The binder covered a surface of the DUF4180 domain-containing protein from a Pseudomonadota bacterium formed by the N-terminal strand, neighboring strands and loops, and a helix near the C-terminus.

Target sequence: MIVYSLNGERVAEIVAQGAPLDSDRDVSELIAEARGSNAQWVVIPAERLSKDFFRLAATAGGFIEKFVRHKLRLAILGDVEAPAALSEKSVVFLRDSNELYARLGSVK

Starting nanobody (VHH) sequence: QVQLVESGGGLVQPGGRLRLSCAASGFTFPFHLVQWYRQSPGTERELVAAIFIPGGGTDYGDSVKGRFTISRDNAKTTVYLEMNSLKPEDTATYYCSAVLNSRQYWGRGTQVTVSS

The two are predicted to dock like this:
């Protein structure tokens, strides 16, 4: 987990090298670590998820709800297929690090 | 193959100063985030300082704020950690870490020893 501050927002960025995040335990441990770092944002690289993970709205919804319940803002970094119904409200989709910097590094 | 190379460590007296350097082995320095970590034997690795290369934003751990400064050179090829008012508690191996596309790279570390 890479922790940094960007424009007063504390970010926990998950390292791309690692096993897929595919269990409730994996997500719960990640959330606990992010909260222990006082993070406001969790950034998950798409490489840590299956390529079609967000195609299944019920699965994606349960995943996103865990972050919302713990008052963590969620961003997915990289190439994923996401249904339009998931966009904008509870999760931010960013193409690359340049978009991440622009979105979180802009005016507060 | 890109490797991070730390330098500038050594033995210094309390109240002294050192400057650490972090450079990529090779032609360019493509990273978006560079961080300094430190670790003493038997402890967890601790974040010391960070610089976000686009825009130059910096952050520091509470124990070093006001004493240490992270910066980069004009050519943007080297990142520095300027350490002032050094204390015995700053004794550790200092590691440079760099991030590109959520991939984290590590140097081998440089030893800093603060002792009278």
């Amino acid at each position: 987990m890479i922790v940094y501050s960007l424009n007063g927002e504390r970010v926990a960025e998950i390292v791309a090298q690692g096993a897929p995040l595919d269990s409730d335990r994996d997500v719960s441990e990640l959330i606990a670590e992010a909260r222990g770092s006082n993070a406001q944002w969790v950034v998950i690289p798409a490489e840590r998820l299956s390529k079609d993970f967000f195609r299944l709205a019920a699965t994606a919804g349960g995943f996103i709800e865990k972050f919302v319940r713990h008052k963590l803002r969620l961003a997915i970094l990289g190439d994923v297929e996401a249904p339009a119904a998931l966009s904008e409200k509870s999760v931010v989709f960013l193409r690359d690090s340049n978009e991440l910097y622009a979105r979180l590094g802009s005016v507060k | 193959q890109v490797q991070l190379v730390e330098s500038g460590g050594g033995l210094v007296q309390p109240g002294g100063r050192l400057r650490l350097s972090c450079a990529a082995s090779g032609f360019t320095f493509p990273f978006h985030l560079v961080q300094w970590y430190r670790q003493s034997p038997g402890t967890e690795r601790e974040l010391v300082a960070a610089i976000f290369i686009p825009g130059g934003g910096t952050d520091y751990g509470d124990s070093v704020k006001g004493r240490f400064t992270i910066s980069r050179d004009n050519a943007k090829t080297t990142v520095y950690l300027e350490m002032n008012s050094l204390k015995p508690e700053d004794t550790a191996t200092y590691y440079c870490s760099a991030v590109l596309n959520s991939r984290q790279y590590w140097g081998r570390g440089t030893q800093v020893t603060v002792s009278s």

Every statement about binding was drawn from computed structures, with nothing measured experimentally. Numbering is sequential along each chain rather than by an antibody scheme, and residues belong to the binder unless marked as the target's.

In the starting design, Leu33 and Gln35 of CDR1 met the target's N-terminal strand, while Phe52 and Pro54 of CDR2 lay against target Tyr101 in the helix. CDR3 reached from target Ile2 to target Glu47. Each trial was built on and compared with the parent, the best design up to that point.

In trial 1, Ser102Tyr in CDR3 was predicted to be severely damaging. The serine had hydrogen-bonded to target Glu13, rested against target Pro45 and paired its backbone with that of target Ala16. The variant could not be placed reliably on the target, which suggested that this site had no room for an aromatic ring.

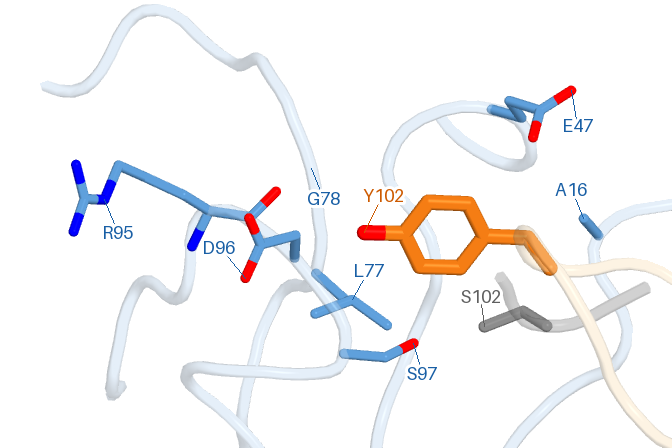
Ser102Tyr is overlaid on the parent's pose, with the old side chain in gray, the new one in orange and target residues, including Ala16, Glu47 and Leu77, in blue. Each close-up shows one of several predicted models, with close polar atoms joined by dashes; a bond that most other predictions lack is treated as absent in the text.

Trial 2 combined Leu33Arg with Pro54Met, and predicted affinity was lower. Arg33 still lay against target Tyr4, but Met54 gave up the proline's contact with target Tyr101. Gln35 lost its hydrogen bond to the backbone of target Val3, although Asn101 gained one to that of target Ser97. Either edit could have been responsible.

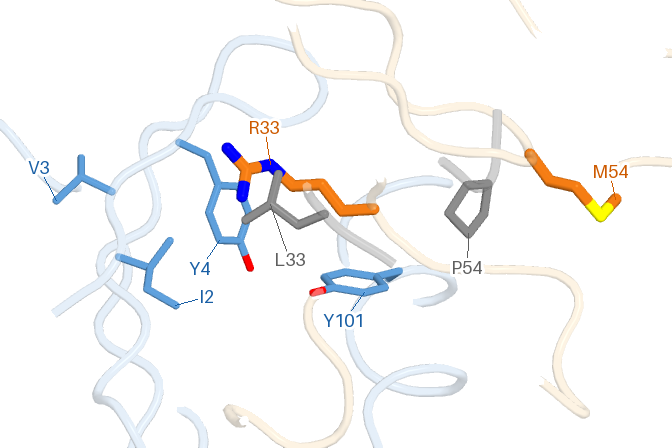
Leu33Arg and Pro54Met are shown with target Ile2, Val3, Tyr4 and Tyr101.

Asn101Met, in trial 3, was predicted to be tolerated, and the parent was retained. The CDR3 asparagine had only grazed target Ala16 and Ser97, whereas methionine settled against target Leu77 and Asp96, and Ser102 added contact with target Val15. The extra packing brought no evident benefit.

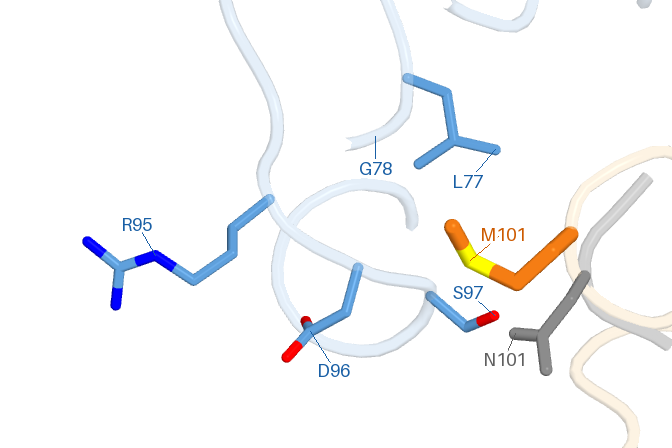
Asn101Met is shown near target Leu77, Asp96 and Ser97.

Trial 4 paired Leu33Arg with Arg103Val and was strongly disfavored by the calculation. No dependable binding mode emerged. Leu33 had contacted target Tyr4, while Arg103 had touched target Gln17 and formed a salt bridge with target Glu47. Valine cannot supply that charge pair, a plausible cost alongside any from Arg33.

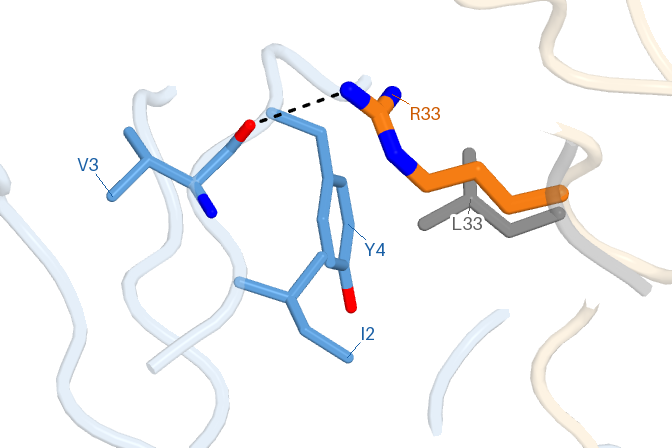
Leu33Arg is shown beside target Ile2, Val3 and Tyr4.

In trial 5, Phe52His was predicted to be advantageous and was carried forward. Histidine kept the phenylalanine's contacts with target Tyr4, Leu6 and Tyr101, and added hydrogen bonds to target Tyr101 and the backbone of target Ser5. Asn101 also gained hydrogen bonds to target Ser97. A ring able to both pack and hydrogen-bond appeared to suit this site in this parent.

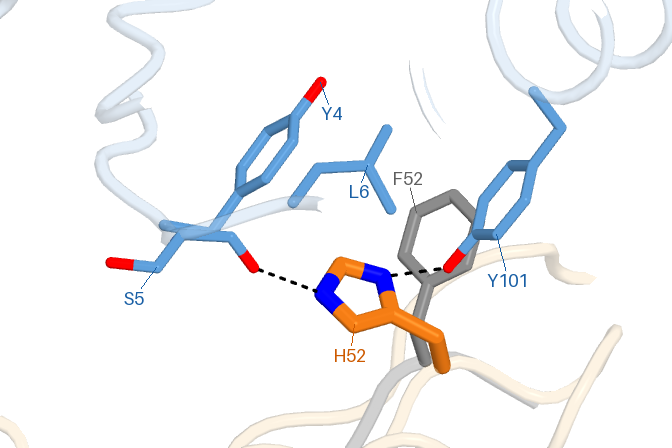
Phe52His is shown among target Tyr4, Ser5, Leu6 and Tyr101.

Trial 6 introduced Pro54Val and Gly56Ser into CDR2; predicted affinity was higher, and both edits were kept. Valine lay against target Tyr101 as proline had, and position 56 made no consistent contact before or after. Asp59 regained a hydrogen bond to target Ser5 seen in the starting design. Replacing proline and glycine may have adjusted the loop's shape, but the direct contacts explained little.

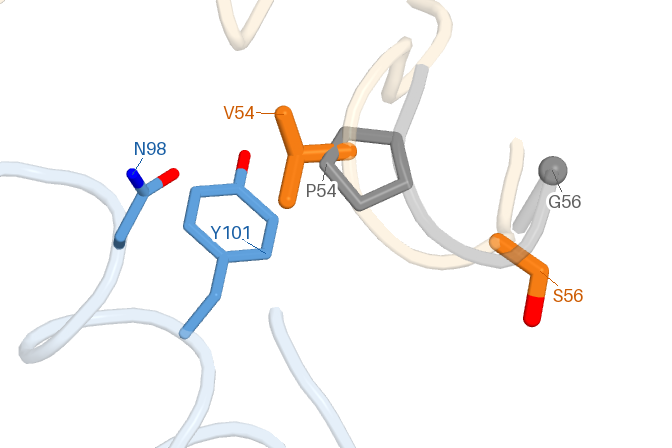
Pro54Val and Gly56Ser are shown with target Asn98 and Tyr101.

Trial 7 combined His32Tyr with the reversion His52Phe. The calculation favored the pair, which gave the new parent. His32 in CDR1 had contacted and hydrogen-bonded to target Ser97 and Tyr101. Tyrosine kept the packing, extended it to target Tyr4 and Leu100, and hydrogen-bonded to target Tyr4 instead. Phe52 lacked the histidine's hydrogen bonds but covered target Tyr4, Ser5, Leu6 and Tyr101. The Ser56 backbone gained a bond to target Tyr101, and Asp59 lost its bond to target Ser5. Broader aromatic packing probably outweighed the polar losses, though neither edit was isolated.

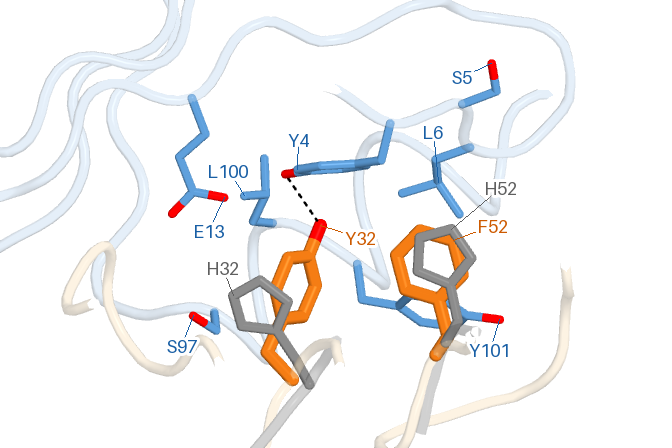
His32Tyr and His52Phe are shown with target Tyr4, Leu6, Ser97, Leu100 and Tyr101.

With Leu33His in trial 8, predicted affinity was much lower. Histidine retained the leucine's contact with target Tyr4 and also reached target Tyr101, but neighboring Tyr32 lost its hold on target Tyr4 and Leu100. The polar ring therefore seemed to act indirectly, by unseating Tyr32.

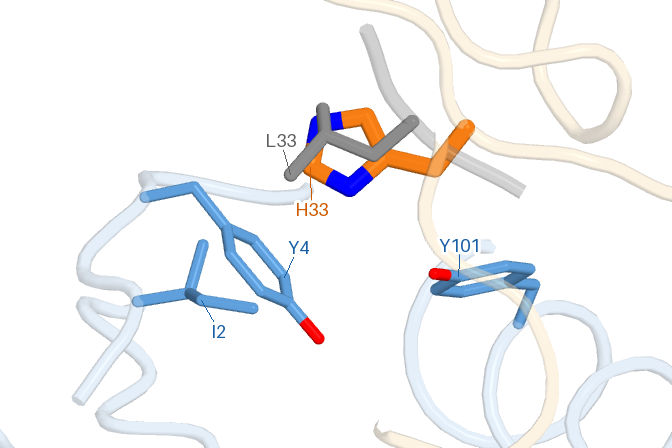
Leu33His is shown beside target Ile2, Tyr4 and Tyr101.

Phe29Tyr and Tyr32Glu, in trial 9, were together predicted to be highly damaging. Position 29 had no lasting contact in either form. Glu32 hydrogen-bonded to target Ser97 and still touched target Tyr101, but no longer reached target Tyr4 or Leu100. Ser56 and Asn101 also lost hydrogen bonds to the helix. A carboxylate was probably a poor substitute for a ring among these largely nonpolar side chains.

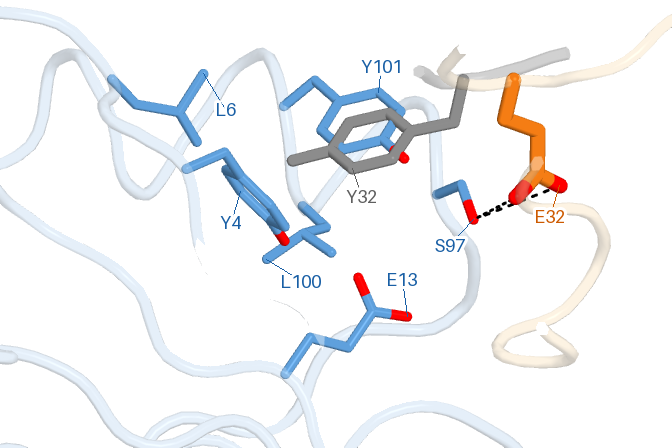
Tyr32Glu is shown with target Tyr4, Glu13, Ser97, Leu100 and Tyr101.

In trial 10, Gln35Leu with Asp59Gln left predicted affinity essentially unchanged, and neither edit was kept. Leu35 exchanged the hydrogen bond to the backbone of target Val3 for contact with target Ile2. Where Asp59 had only brushed target Ser5, Gln59 bonded to its backbone and also touched target Tyr4. Gains and losses along the strand may have balanced.

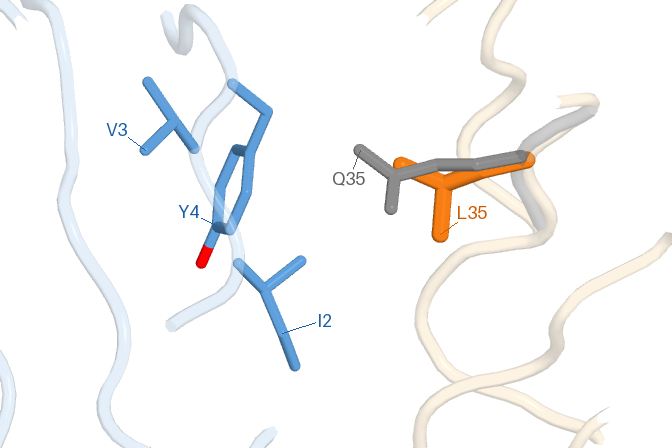
Gln35Leu is shown next to target Ile2, Val3 and Tyr4.

Trial 11 tested Leu33Tyr with Arg103Tyr, which the calculation heavily disfavored. Tyr33 touched target Ile2 as well as target Tyr4, but Tyr32 again disengaged from target Tyr4 and Leu100. Tyr103 lay against target Ala16, Gln17 and Glu47 without the arginine's salt bridge. Either loss could have outweighed the added packing.

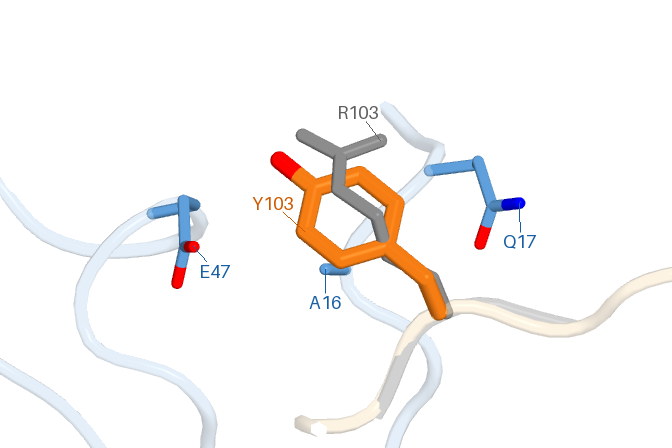
Arg103Tyr is shown with target Ala16, Gln17 and Glu47.

Leu33Val and Asp59Phe, in trial 12, sharply lowered predicted affinity. The binder adopted a different orientation, in which Val33 left target Tyr4 and scarcely reached target Tyr101, while Phe59 lay on target Tyr101 and Ala102 instead of near target Ser5. The shorter side chain, the new hydrophobic ring or both may have driven the shift.

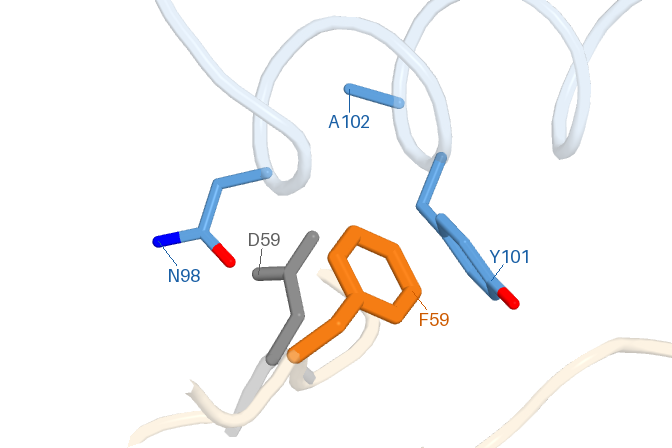
Asp59Phe is shown with target Asn98, Tyr101 and Ala102, with the parent overlaid on the variant's pose.

In trial 13, Gln35Arg with Val99Asp was predicted to be very damaging. The complex could not be modelled with confidence. Gln35 had bonded to the backbone of target Val3 and Val99 had rested on target Ile2, so the edits may have placed charges where they were costly to bury.

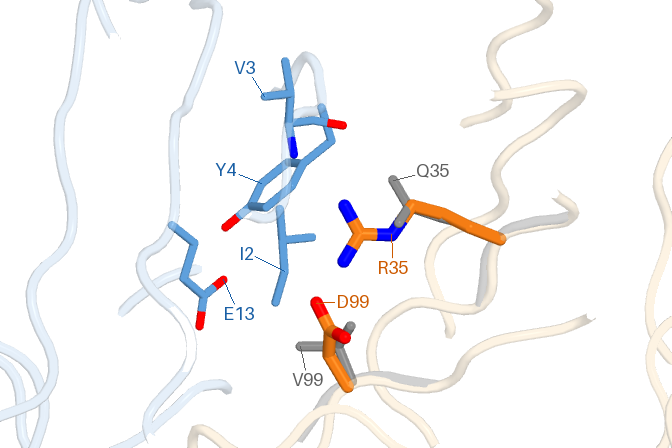
Gln35Arg and Val99Asp are overlaid on the parent's pose near target Ile2, Val3, Tyr4 and Glu13.

Trial 14 combined Tyr32Leu with Val99Tyr, and predicted affinity was far lower. The binder's placement was again uncertain. Leucine removed the ring that had spanned target Tyr4 and the helix, while tyrosine may have been too bulky for the valine's place on target Ile2. Their effects could not be separated.

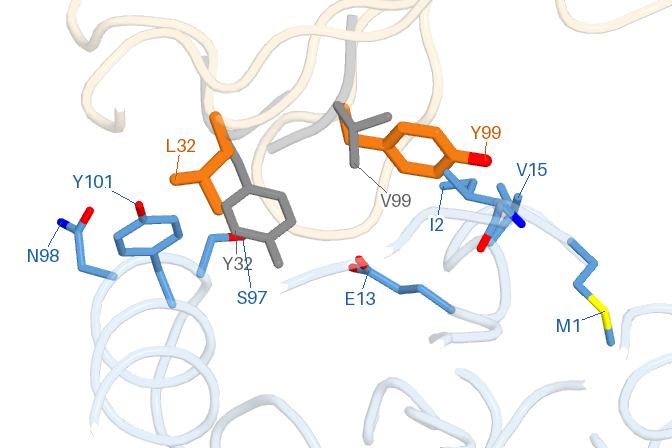
Tyr32Leu and Val99Tyr are overlaid on the parent's pose near target Ile2, Glu13, Ser97 and Tyr101.

Gln35Asn, alone in trial 15, was strongly disfavored by the calculation, which found no reliable arrangement of the complex. The amide, one methylene closer to the main chain, may have fallen short of the backbone of target Val3. Loss of that bond was not a sufficient explanation, since Leu35 had been tolerated alongside Gln59. Asparagine perhaps offered no nonpolar packing in return.

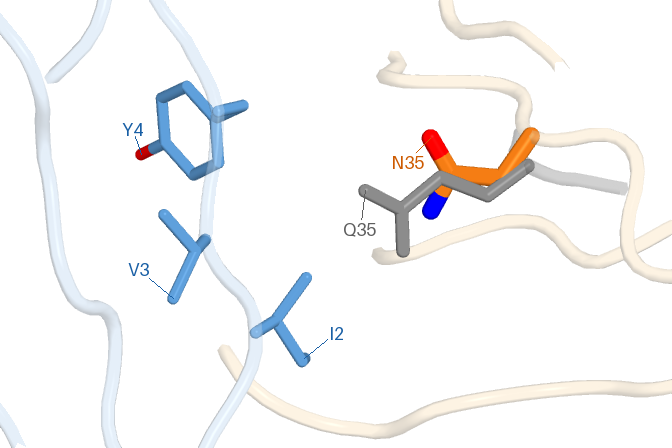
Gln35Asn is shown with target Ile2, Val3 and Tyr4.

In trial 16, Tyr32Phe with Asp59Glu was predicted to be roughly neutral, and the parent stood. Phe32 kept the contacts with target Tyr4, Ser97, Leu100 and Tyr101 without the tyrosine's hydrogen bond. Glu59 reached farther than aspartate, bonding to the backbone of target Ser5 and forming a salt bridge with target Arg10. The ring at position 32 seemed to matter more than its hydroxyl, although Glu59 could have masked a loss.

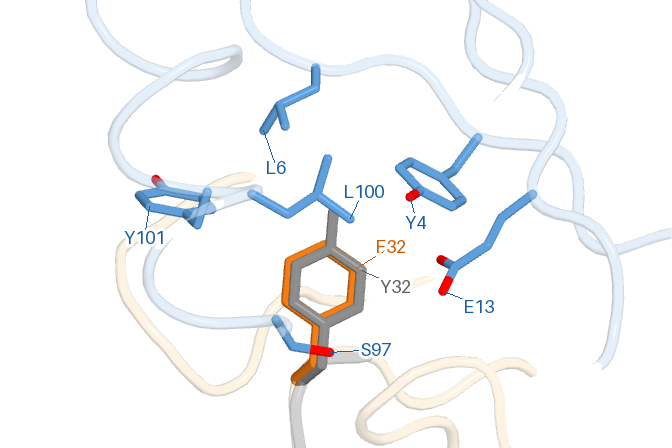
Tyr32Phe is shown among target Tyr4, Ser97, Leu100 and Tyr101.

The best design overall came from trial 7 and carried His32Tyr, Pro54Val and Gly56Ser, with Phe52 restored. Its interface was modelled with confidence, and its predicted affinity was much higher than that of the starting design.

Final sequence: QVQLVESGGGLVQPGGRLRLSCAASGFTFPFYLVQWYRQSPGTERELVAAIFIVGSGTDYGDSVKGRFTISRDNAKTTVYLEMNSLKPEDTATYYCSAVLNSRQYWGRGTQVTVSS

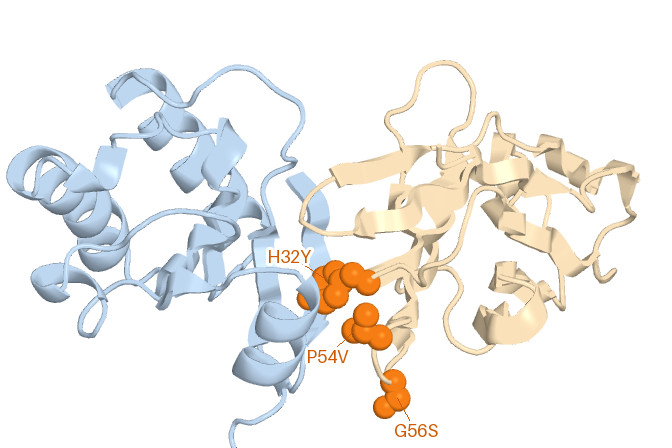
The final complex is shown with the target in pale blue, the binder in pale orange and the His32Tyr, Pro54Val and Gly56Ser side chains as orange spheres.

Overall, the predictions favored a binder that bridged the target's N-terminal strand and the helix near its C-terminus, with rings against target Tyr4 and Tyr101. Tyrosine served at position 32, as did phenylalanine alongside Glu59. Position 52 took histidine in the company of His32 and phenylalanine in that of Tyr32. Aliphatic side chains completed the patch, with Leu33 on target Tyr4, Val54 on target Tyr101 and Val99, joined by Gln104, on target Ile2.

The favored polar contacts were a full-length Gln35 reaching the backbone of target Val3, Asn101 at target Ser97, a small Ser102 at target Glu13 and Ala16, and a positive Arg103 opposite target Glu47. Methionine at position 101 and longer polar residues at position 59 appeared in tolerated variants. The clearest changes to avoid were tyrosine at 102, histidine at 33 and asparagine at 35, each disfavored alone. Paired edits also argued, less directly, against other replacements of Leu33, loss of the ring at 32 or the charge at 103, and added charge or bulk beside target Ile2.